A protein surface that mixes greasy and charged groups asks two things of an antibody: cover the nonpolar side chains, and leave the polar ones with partners. The target here, a homolog of the outer membrane lipoprotein Omp10 from Pseudomonadota, offers such a surface, with hydrophobic strand residues beside loops carrying proline, asparagine, aspartate and arginine. Every structure and binding effect below is computed, and nothing has been measured.

Target: MKPFAILTLLATAAALASCQSQPRELRPMSSAPQATGVEGSWVDPNGIVSTFAGGTFSTRTTDTNQLLASGNYVNVSPTLVEINMTSLVRNTQSKVNCALATPAQLNCTTDSGAQFSLARRG

Starting antibody Fv: VH: EVQLQESGPSLVKPSQTLSLTCSVTGDSITSGTYNWIRKFPGNKLEYMGYIFFNGVTYYNPSLKSRISITRDTSKNQYYLQLNSVTTEDTATYYCARIEPGTGLEYWGQGTTLTVSS VL: DVLMTQTPLSLPVSLGDQASISCRSSQSLDEVFDLDLLEWYLQKPGQSPKLLIYKVSNRASGVPDRFSGSGSGTDFTLKISRVEAEDLGVYYCFQSSNYPATFGAGTKLELK

Folding the sequences together gives this model.
Amino acid sequence: MKPFAILTLLATAAALASCQSQPRELRPMSSAPQATGVEGSWVDPNGIVSTFAGGTFSTRTTDTNQLLASGNYVNVSPTLVEINMTSLVRNTQSKVNCALATPAQLNCTTDSGAQFSLARRG
Amino acid sequence: EVQLQESGPSLVKPSQTLSLTCSVTGDSITSGTYNWIRKFPGNKLEYMGYIFFNGVTYYNPSLKSRISITRDTSKNQYYLQLNSVTTEDTATYYCARIEPGTGLEYWGQGTTLTVSS
Amino acid sequence: DVLMTQTPLSLPVSLGDQASISCRSSQSLDEVFDLDLLEWYLQKPGQSPKLLIYKVSNRASGVPDRFSGSGSGTDFTLKISRVEAEDLGVYYCFQSSNYPATFGAGTKLELK
Repeated sequence: MKPFAILTLLATAAALASCQSQPRELRPMSSAPQATGVEGSWVDPNGIVSTFAGGTFSTRTTDTNQLLASGNYVNVSPTLVEINMTSLVRNTQSKVNCALATPAQLNCTTDSGAQFSLARRG
Repeated sequence: EVQLQESGPSLVKPSQTLSLTCSVTGDSITSGTYNWIRKFPGNKLEYMGYIFFNGVTYYNPSLKSRISITRDTSKNQYYLQLNSVTTEDTATYYCARIEPGTGLEYWGQGTTLTVSS
Repeated sequence: DVLMTQTPLSLPVSLGDQASISCRSSQSLDEVFDLDLLEWYLQKPGQSPKLLIYKVSNRASGVPDRFSGSGSGTDFTLKISRVEAEDLGVYYCFQSSNYPATFGAGTKLELK
């Protein structure tokens, strides 16, 4: 199952449940950016760029720099992020859960079960 | 003018490991997304996986632990390994590069690999 | 996995005919990013696949304007306004919005 495959990718990212040795507290995300975690710029294999900064998420194309979606994110744990985003074309809302498989790999599943992976660019 | 070329054996016995090389010129394998795709007899195409510019890999779950994609950046080559092959792995194997924002713009010429006893 | 269903599987034509090939996905490709990563490829005999259309409707470099793509969500179409001999071969739709990326089964465009 693809949602379980993404959860398996979450598990290959040191299994979110098995890696919960860290505090599970939600941190205020308006504070200074951290050098690790999801903060920064990420790209998928097709060249779509996602940016996580200060609790704000956005996605743009690399060829035209068109803003496709934006939203907010919260850290559920040091390796698990929940994104609430709005499609700018359809004006619809969706939820995406992403896990850090490594400091440079982020694996995501949408609420409809769509799966995608991002590599850190910056 | 990115160019890709597959190389490797044309015949492998069942239960052995298939190993293929993709040689890349005109681009660094550390600056793009490099893929393996295969075409079965009967013209069905299957996406097998990729290696990202930073070395991170993705594998089609249908191939699970049988597949490995690696690279040697000093030779500008990336590799496909498929373990425990059966006759169902007989196919033409392609390496290919994604052009960001567009799609699979660059393909090798393909290499046909037969799994037969 | 997203199943890509192409119809027809074989499309016999005369040169100069209009041709239309359908591709339907088992789930919407535009869910999160409102971007259908849907492409069309042509493989001619003895050649590697060649990208024709990306992002549903954009022609790749060097592709004649007789090729056009359309659709959204789950239903996509490739049209050839006037088939030429160089257009013969197998056409594949391909999605990379949801991994694993998947191809349709192919449509063989061939002379009657």

Numbering runs sequentially along each chain, and residues without a heavy-chain or light-chain label belong to the target. Each mutant is built on, and compared with, the best design so far, called the template.

## Mutant 1: CDR-H3 and CDR-L1

Heavy-chain p.Pro100Leu/light-chain p.Gln27Glu underperforms in silico. In the template, the heavy-chain proline only grazes Asn46, Gly47 and Thr62, and the light-chain glutamine brushes Ala114. The mutant cannot be placed reliably on the target, so there are no new contacts to interpret. Losing proline might loosen the loop, but either mutation could be responsible. Both are dropped.

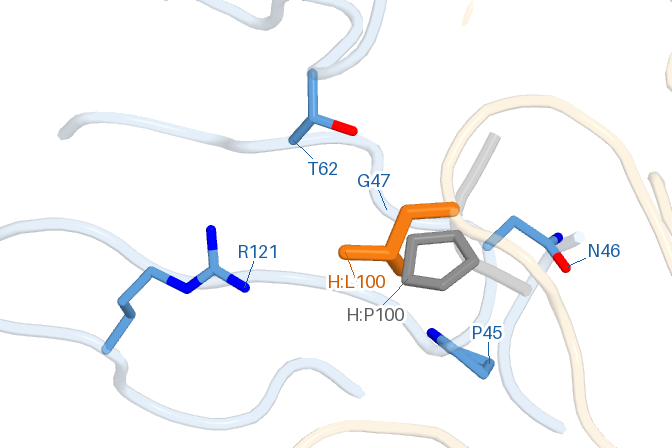
Heavy-chain p.Pro100Leu near Asn46, Gly47 and Thr62, with the old side chain gray, the new one orange and target residues blue. Dashes in these pictures mark polar contacts in a single prediction; the description keeps to bonds found in a majority of the models.

## Mutant 2: threonine in CDR-H1

Heavy-chain p.Thr33Val improves predicted binding. Both side chains rest against Pro45, but valine has a methyl where threonine has a hydroxyl, which probably suits the nonpolar proline ring better. The pose also shifts, so the benefit may not be purely local. This becomes the template.

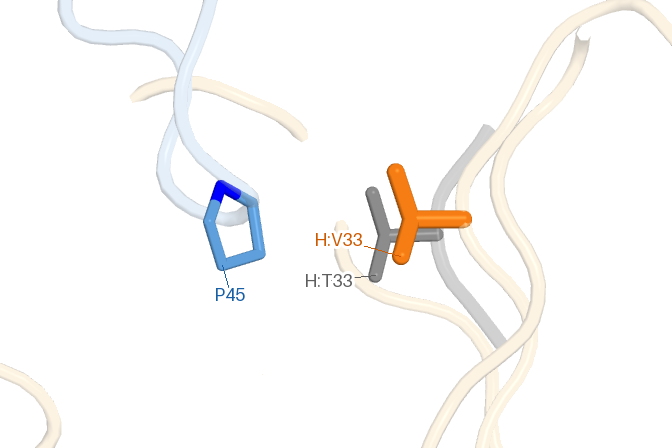
Heavy-chain p.Thr33Val beside Pro45.

## Mutant 3: leucine in CDR-L1

Light-chain p.Leu37Phe is predicted to stabilize the complex. Leucine lies against Asn46, while phenylalanine keeps that contact and also reaches Ile48 as the pose adjusts again. Covering this hydrophobic side chain with a nonpolar ring is a plausible source of the gain. The mutation is kept.

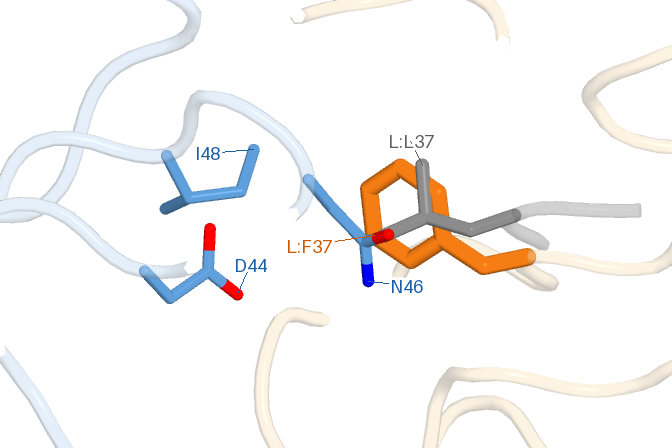
Light-chain p.Leu37Phe with Asp44, Asn46 and Ile48.

## Mutant 4: glycine in CDR-H3

Heavy-chain p.Gly101Met outperforms the template in silico. Glycine offers only a main-chain hydrogen bond to the backbone of Asn46. Methionine preserves it and lays a flexible side chain across Gly47, Ile48, Thr61 and Asp63. That added packing seems to outweigh the loss of a backbone hydrogen bond between light-chain Tyr99 and Gln115. The methionine is carried forward.

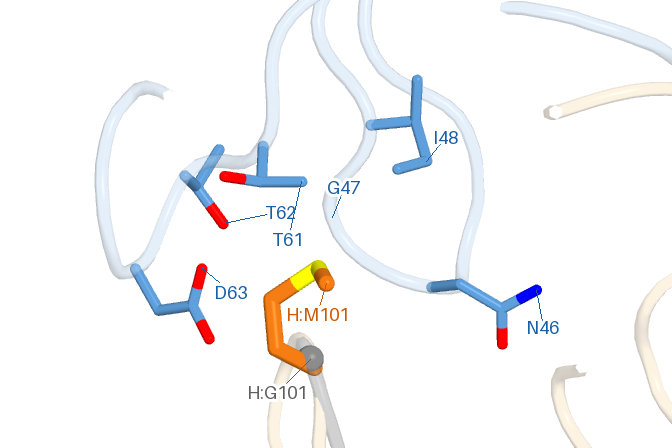
Heavy-chain p.Gly101Met with Asn46, Gly47, Ile48, Thr61 and Asp63.

## Mutant 5: alanine in CDR-L3

Light-chain p.Ala101Phe is expected to help. Alanine makes no lasting contact, whereas phenylalanine reaches Pro45, and aromatic rings generally sit well against proline. Meanwhile, light-chain Tyr99 leaves Pro45, settles against Gln115 and Phe116, and recovers its backbone bond to Gln115. Both the new ring and this rearrangement may contribute. The phenylalanine joins the template.

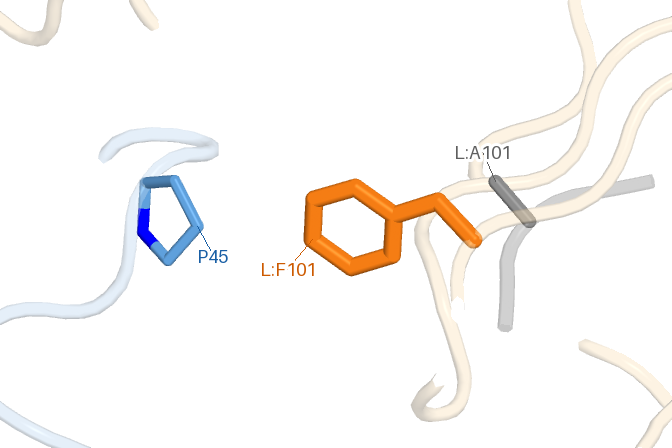
Light-chain p.Ala101Phe beside Pro45.

## Mutant 6: aspartate in CDR-L1

With light-chain p.Asp30Asn, predicted binding is unchanged. In this template the aspartate hardly meets Arg90, and the neutral asparagine forms a hydrogen bond to it through the backbone. The negative charge here appears dispensable, but removing it brings no advantage, so aspartate stays.

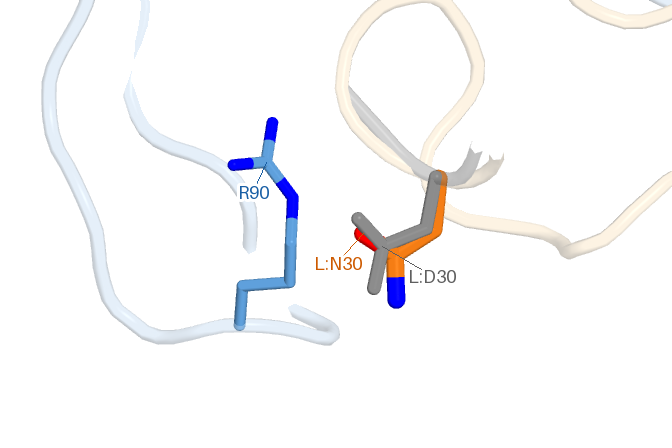
Light-chain p.Asp30Asn near Arg90.

## Mutant 7: tyrosine in CDR-L3

Light-chain p.Tyr99Ser performs about as well as the template in silico. Tyrosine lies along Gln115, Phe116 and Ser117 and hydrogen-bonds to the Ser117 backbone. Serine gives all that up, retaining only the main-chain bond to Gln115. Backbone pairing may matter more here than the ring does. The template is retained.

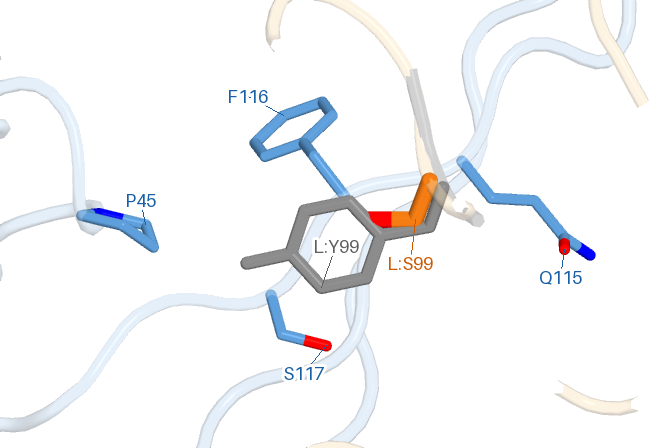
Light-chain p.Tyr99Ser with Gln115, Phe116 and Ser117.

## Mutant 8: methionine and valine

Heavy-chain p.Met101Trp/light-chain p.Val32Ala is predicted to destabilize the complex. Tryptophan keeps the backbone bond to Asn46 and contacts with Ile48 and Thr61, but loses Gly47 and Asp63. Alanine still touches Phe116, as valine does.

Elsewhere, light-chain Lys55 loses its salt bridge with Asp63, and CDR-L1 trades contacts, with light-chain Phe33 moving from Asp44 to Thr59. The rigid indole may fit less well than methionine, though the smaller alanine could equally be the cause. Neither is kept.

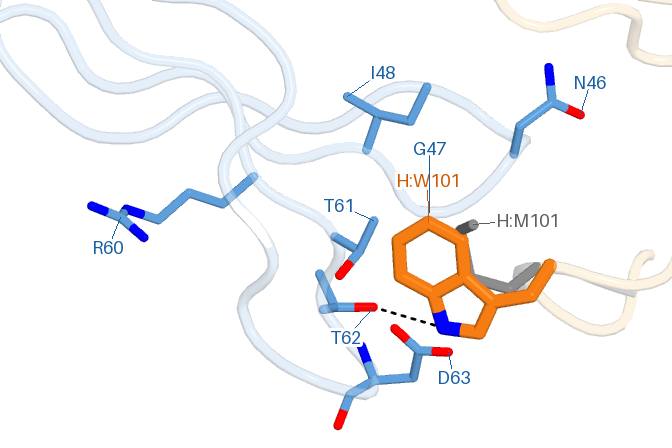
Heavy-chain p.Met101Trp with Asn46, Gly47, Ile48, Thr61 and Asp63.

## Mutant 9: another CDR-H1 threonine

Heavy-chain p.Thr30Ile is expected neither to help nor to hurt. Threonine has no stable partner, and isoleucine only skims Arg27. Other heavy-chain residues pick up Pro23 and Leu26, near the target's N-terminus, while light-chain Glu31 loses a backbone hydrogen bond to Arg90. These exchanges bring no net benefit, and threonine remains.

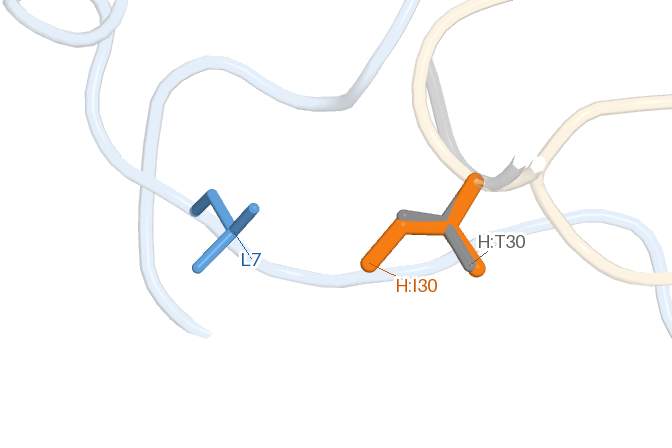
Heavy-chain p.Thr30Ile with Leu7, the old binder overlaid on the new pose.

## Mutant 10: aromatics in CDR-H2

Predicted binding is sharply reduced by heavy-chain p.Tyr50Arg/p.Phe52Ile. Arginine still meets Pro45, but puts a charge where tyrosine offers a ring. The phenylalanine spans Val43, Asp44, Pro45 and Ala119, of which isoleucine reaches only Ala119. Light-chain Asn98 also loses hold of Ala114 and Gln115. Stripping aromatic cover from Pro45 is a likely explanation, although the two mutations cannot be separated. Both are discarded.

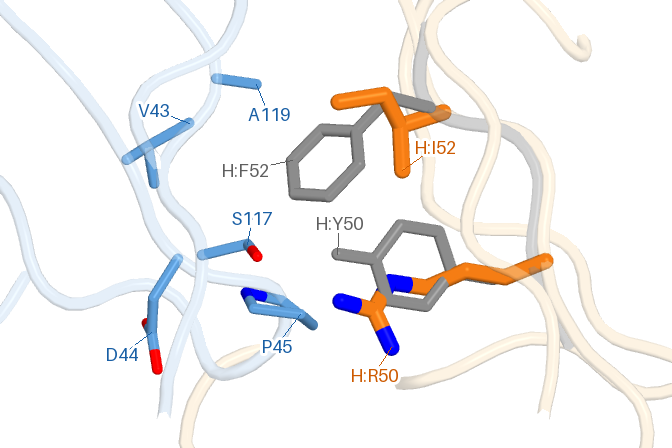
Heavy-chain p.Tyr50Arg/p.Phe52Ile with Val43, Asp44, Pro45 and Ala119.

## Mutant 11: CDR-H2 and CDR-H3

Heavy-chain p.Phe53Asn/p.Ile98Val leaves predicted binding level. Asparagine gives up the phenylalanine's contact with Val43, and the shorter valine only just reaches Pro45, where isoleucine sits snugly. Evidently not every hydrophobic contact carries the same weight, and these may be secondary ones. The template stands.

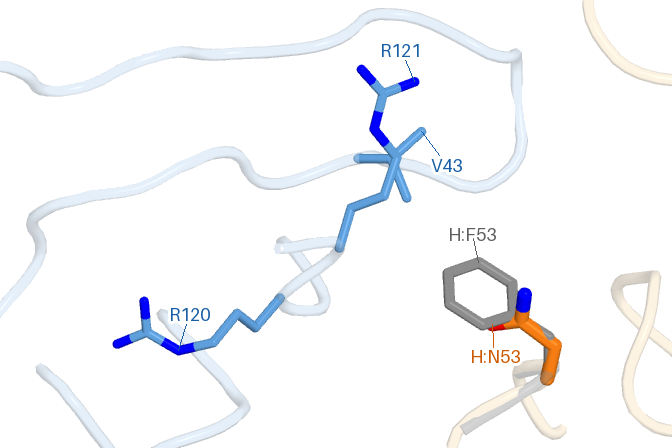
Heavy-chain p.Phe53Asn with Val43, Arg120 and Arg121.

## Mutant 12: glutamine in CDR-L1

Light-chain p.Gln27Met makes no appreciable difference in silico. Neither side chain holds a contact with the target, so the more hydrophobic methionine presumably has nothing to cover. Glutamine stays.

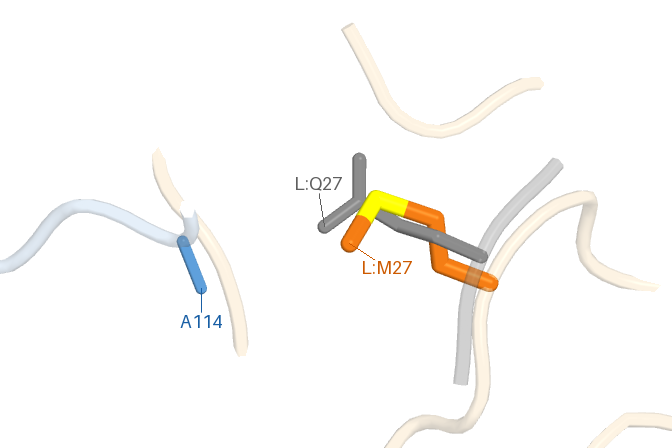
Light-chain p.Gln27Met near Ala114.

## Mutant 13: phenylalanine in CDR-L1

Light-chain p.Phe37Tyr is expected to hurt. Both rings contact Asn46 and Ile48, and light-chain Asp30 even gains a salt bridge with Arg90, so the contacts alone do not explain the result. One possibility is that the added hydroxyl is shielded from water without finding a partner. Phenylalanine is retained.

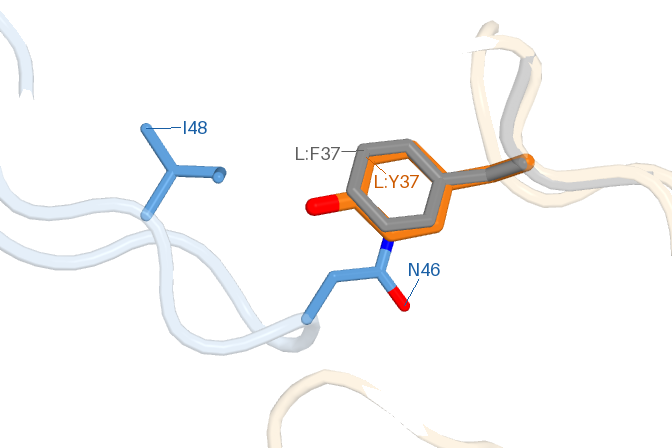
Light-chain p.Phe37Tyr with Asn46 and Ile48.

## Mutant 14: asparagine in CDR-H2

Predicted binding holds steady with heavy-chain p.Asn54Gly. The asparagine's hydrogen bond to the Arg120 backbone disappears, heavy-chain Val56 slips off Ala104, and light-chain Asp30 gains contact with Arg90. The lost bond may be worth little because water can replace it. The mutation is not adopted.

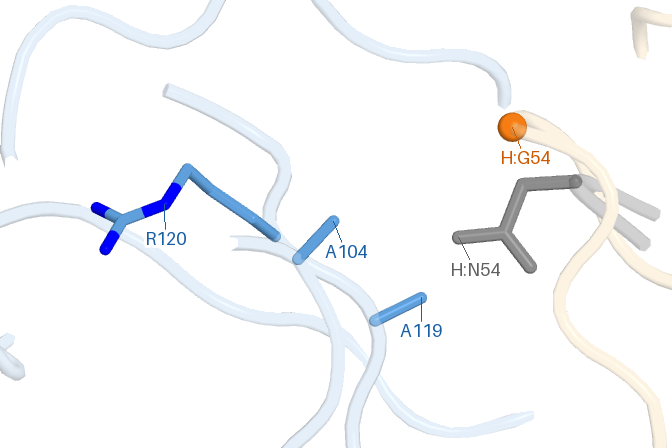
Heavy-chain p.Asn54Gly with Ala104, Ala119 and Arg120.

## Mutant 15: asparagine in CDR-L3

Light-chain p.Asn98Gln matches the template in silico. The longer amide still rests on Ala114 but no longer hydrogen-bonds to the Gln115 backbone, suggesting that this side-chain bond is optional. The template does not change.

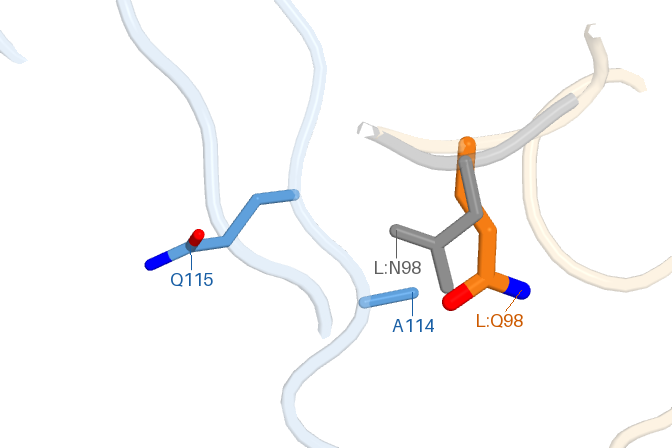
Light-chain p.Asn98Gln with Ala114 and Gln115.

## Mutant 16: neighbors in CDR-L3

Light-chain p.Asn98Met/p.Tyr99Leu is predicted to stabilize the complex. Methionine keeps the contact with Ala114, and leucine preserves both the main-chain bond to Gln115 and the packing along Gln115, Phe116 and Ser117. The old side chains' hydrogen bonds to the Gln115 and Ser117 backbones vanish, but mutants 15 and 7 each shed one of these at no predicted cost. Nonpolar side chains may cover this strand with a smaller penalty for leaving water. Neither mutation is tested alone, so the credit belongs to the pair, which enters the template.

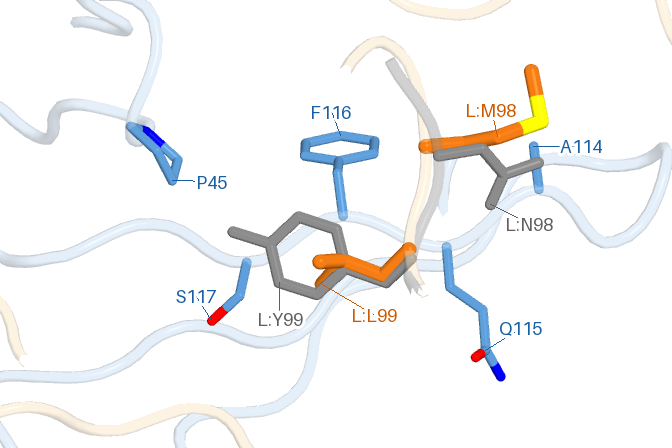
Light-chain p.Asn98Met/p.Tyr99Leu with Ala114, Gln115, Phe116 and Ser117.

## Mutant 17: another CDR-L1 leucine

For light-chain p.Leu35Ile, predicted binding is unchanged. Both isomers lean on Leu68, which appears indifferent to where the side chain branches. Leucine is kept.

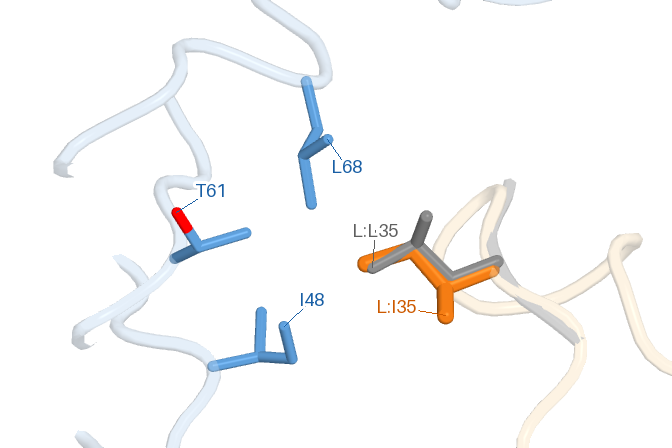
Light-chain p.Leu35Ile with Ile48, Thr61 and Leu68.

## What the target wants

The best design is mutant 16, which carries heavy-chain p.Thr33Val/p.Gly101Met and light-chain p.Leu37Phe/p.Asn98Met/p.Tyr99Leu/p.Ala101Phe. It far outperforms the starting antibody in silico, and its interface is modelled with confidence.

Its sequence: VH: EVQLQESGPSLVKPSQTLSLTCSVTGDSITSGVYNWIRKFPGNKLEYMGYIFFNGVTYYNPSLKSRISITRDTSKNQYYLQLNSVTTEDTATYYCARIEPMTGLEYWGQGTTLTVSS VL: DVLMTQTPLSLPVSLGDQASISCRSSQSLDEVFDLDFLEWYLQKPGQSPKLLIYKVSNRASGVPDRFSGSGSGTDFTLKISRVEAEDLGVYYCFQSSMLPFTFGAGTKLELK

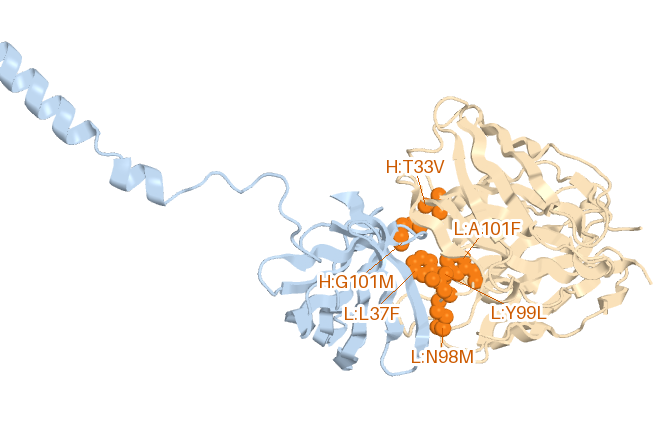
The whole complex, with the target pale blue, the antibody pale orange and side chains that differ from the start as orange spheres.

Above all, the predictions favor nonpolar cover for the stretch from Pro45 to Ile48. Pro45 is best served by heavy-chain Val33 and the rings of heavy-chain Tyr50, heavy-chain Phe52 and light-chain Phe101. Around Ile48, they favor phenylalanine at light-chain 37 and a flexible methionine at heavy-chain 101. The strand from Ala114 to Ser117 suits methionine and leucine together at light-chain 98 and 99.

Polar contacts frame this packing in the final model. Heavy-chain Met101 and light-chain Ser96 hydrogen-bond to Asn46, and light-chain Leu99 pairs with the Gln115 backbone. Light-chain Asp34 and Lys55 form salt bridges with Arg90 and Asp63, respectively, though neither is mutated to test its worth. Side-chain hydrogen bonds from heavy-chain 54 and light-chain 98 look expendable, and added hydrophobicity at heavy-chain 30 or light-chain 27 earns nothing.

The predictions argue against a hydroxyl on the ring at light-chain 37, and strongly against replacing the aromatics at heavy-chain 50 and 52 together with arginine and isoleucine. With less certainty, since each is tested only alongside a second mutation, they also favor keeping heavy-chain Pro100 and avoiding tryptophan at heavy-chain 101.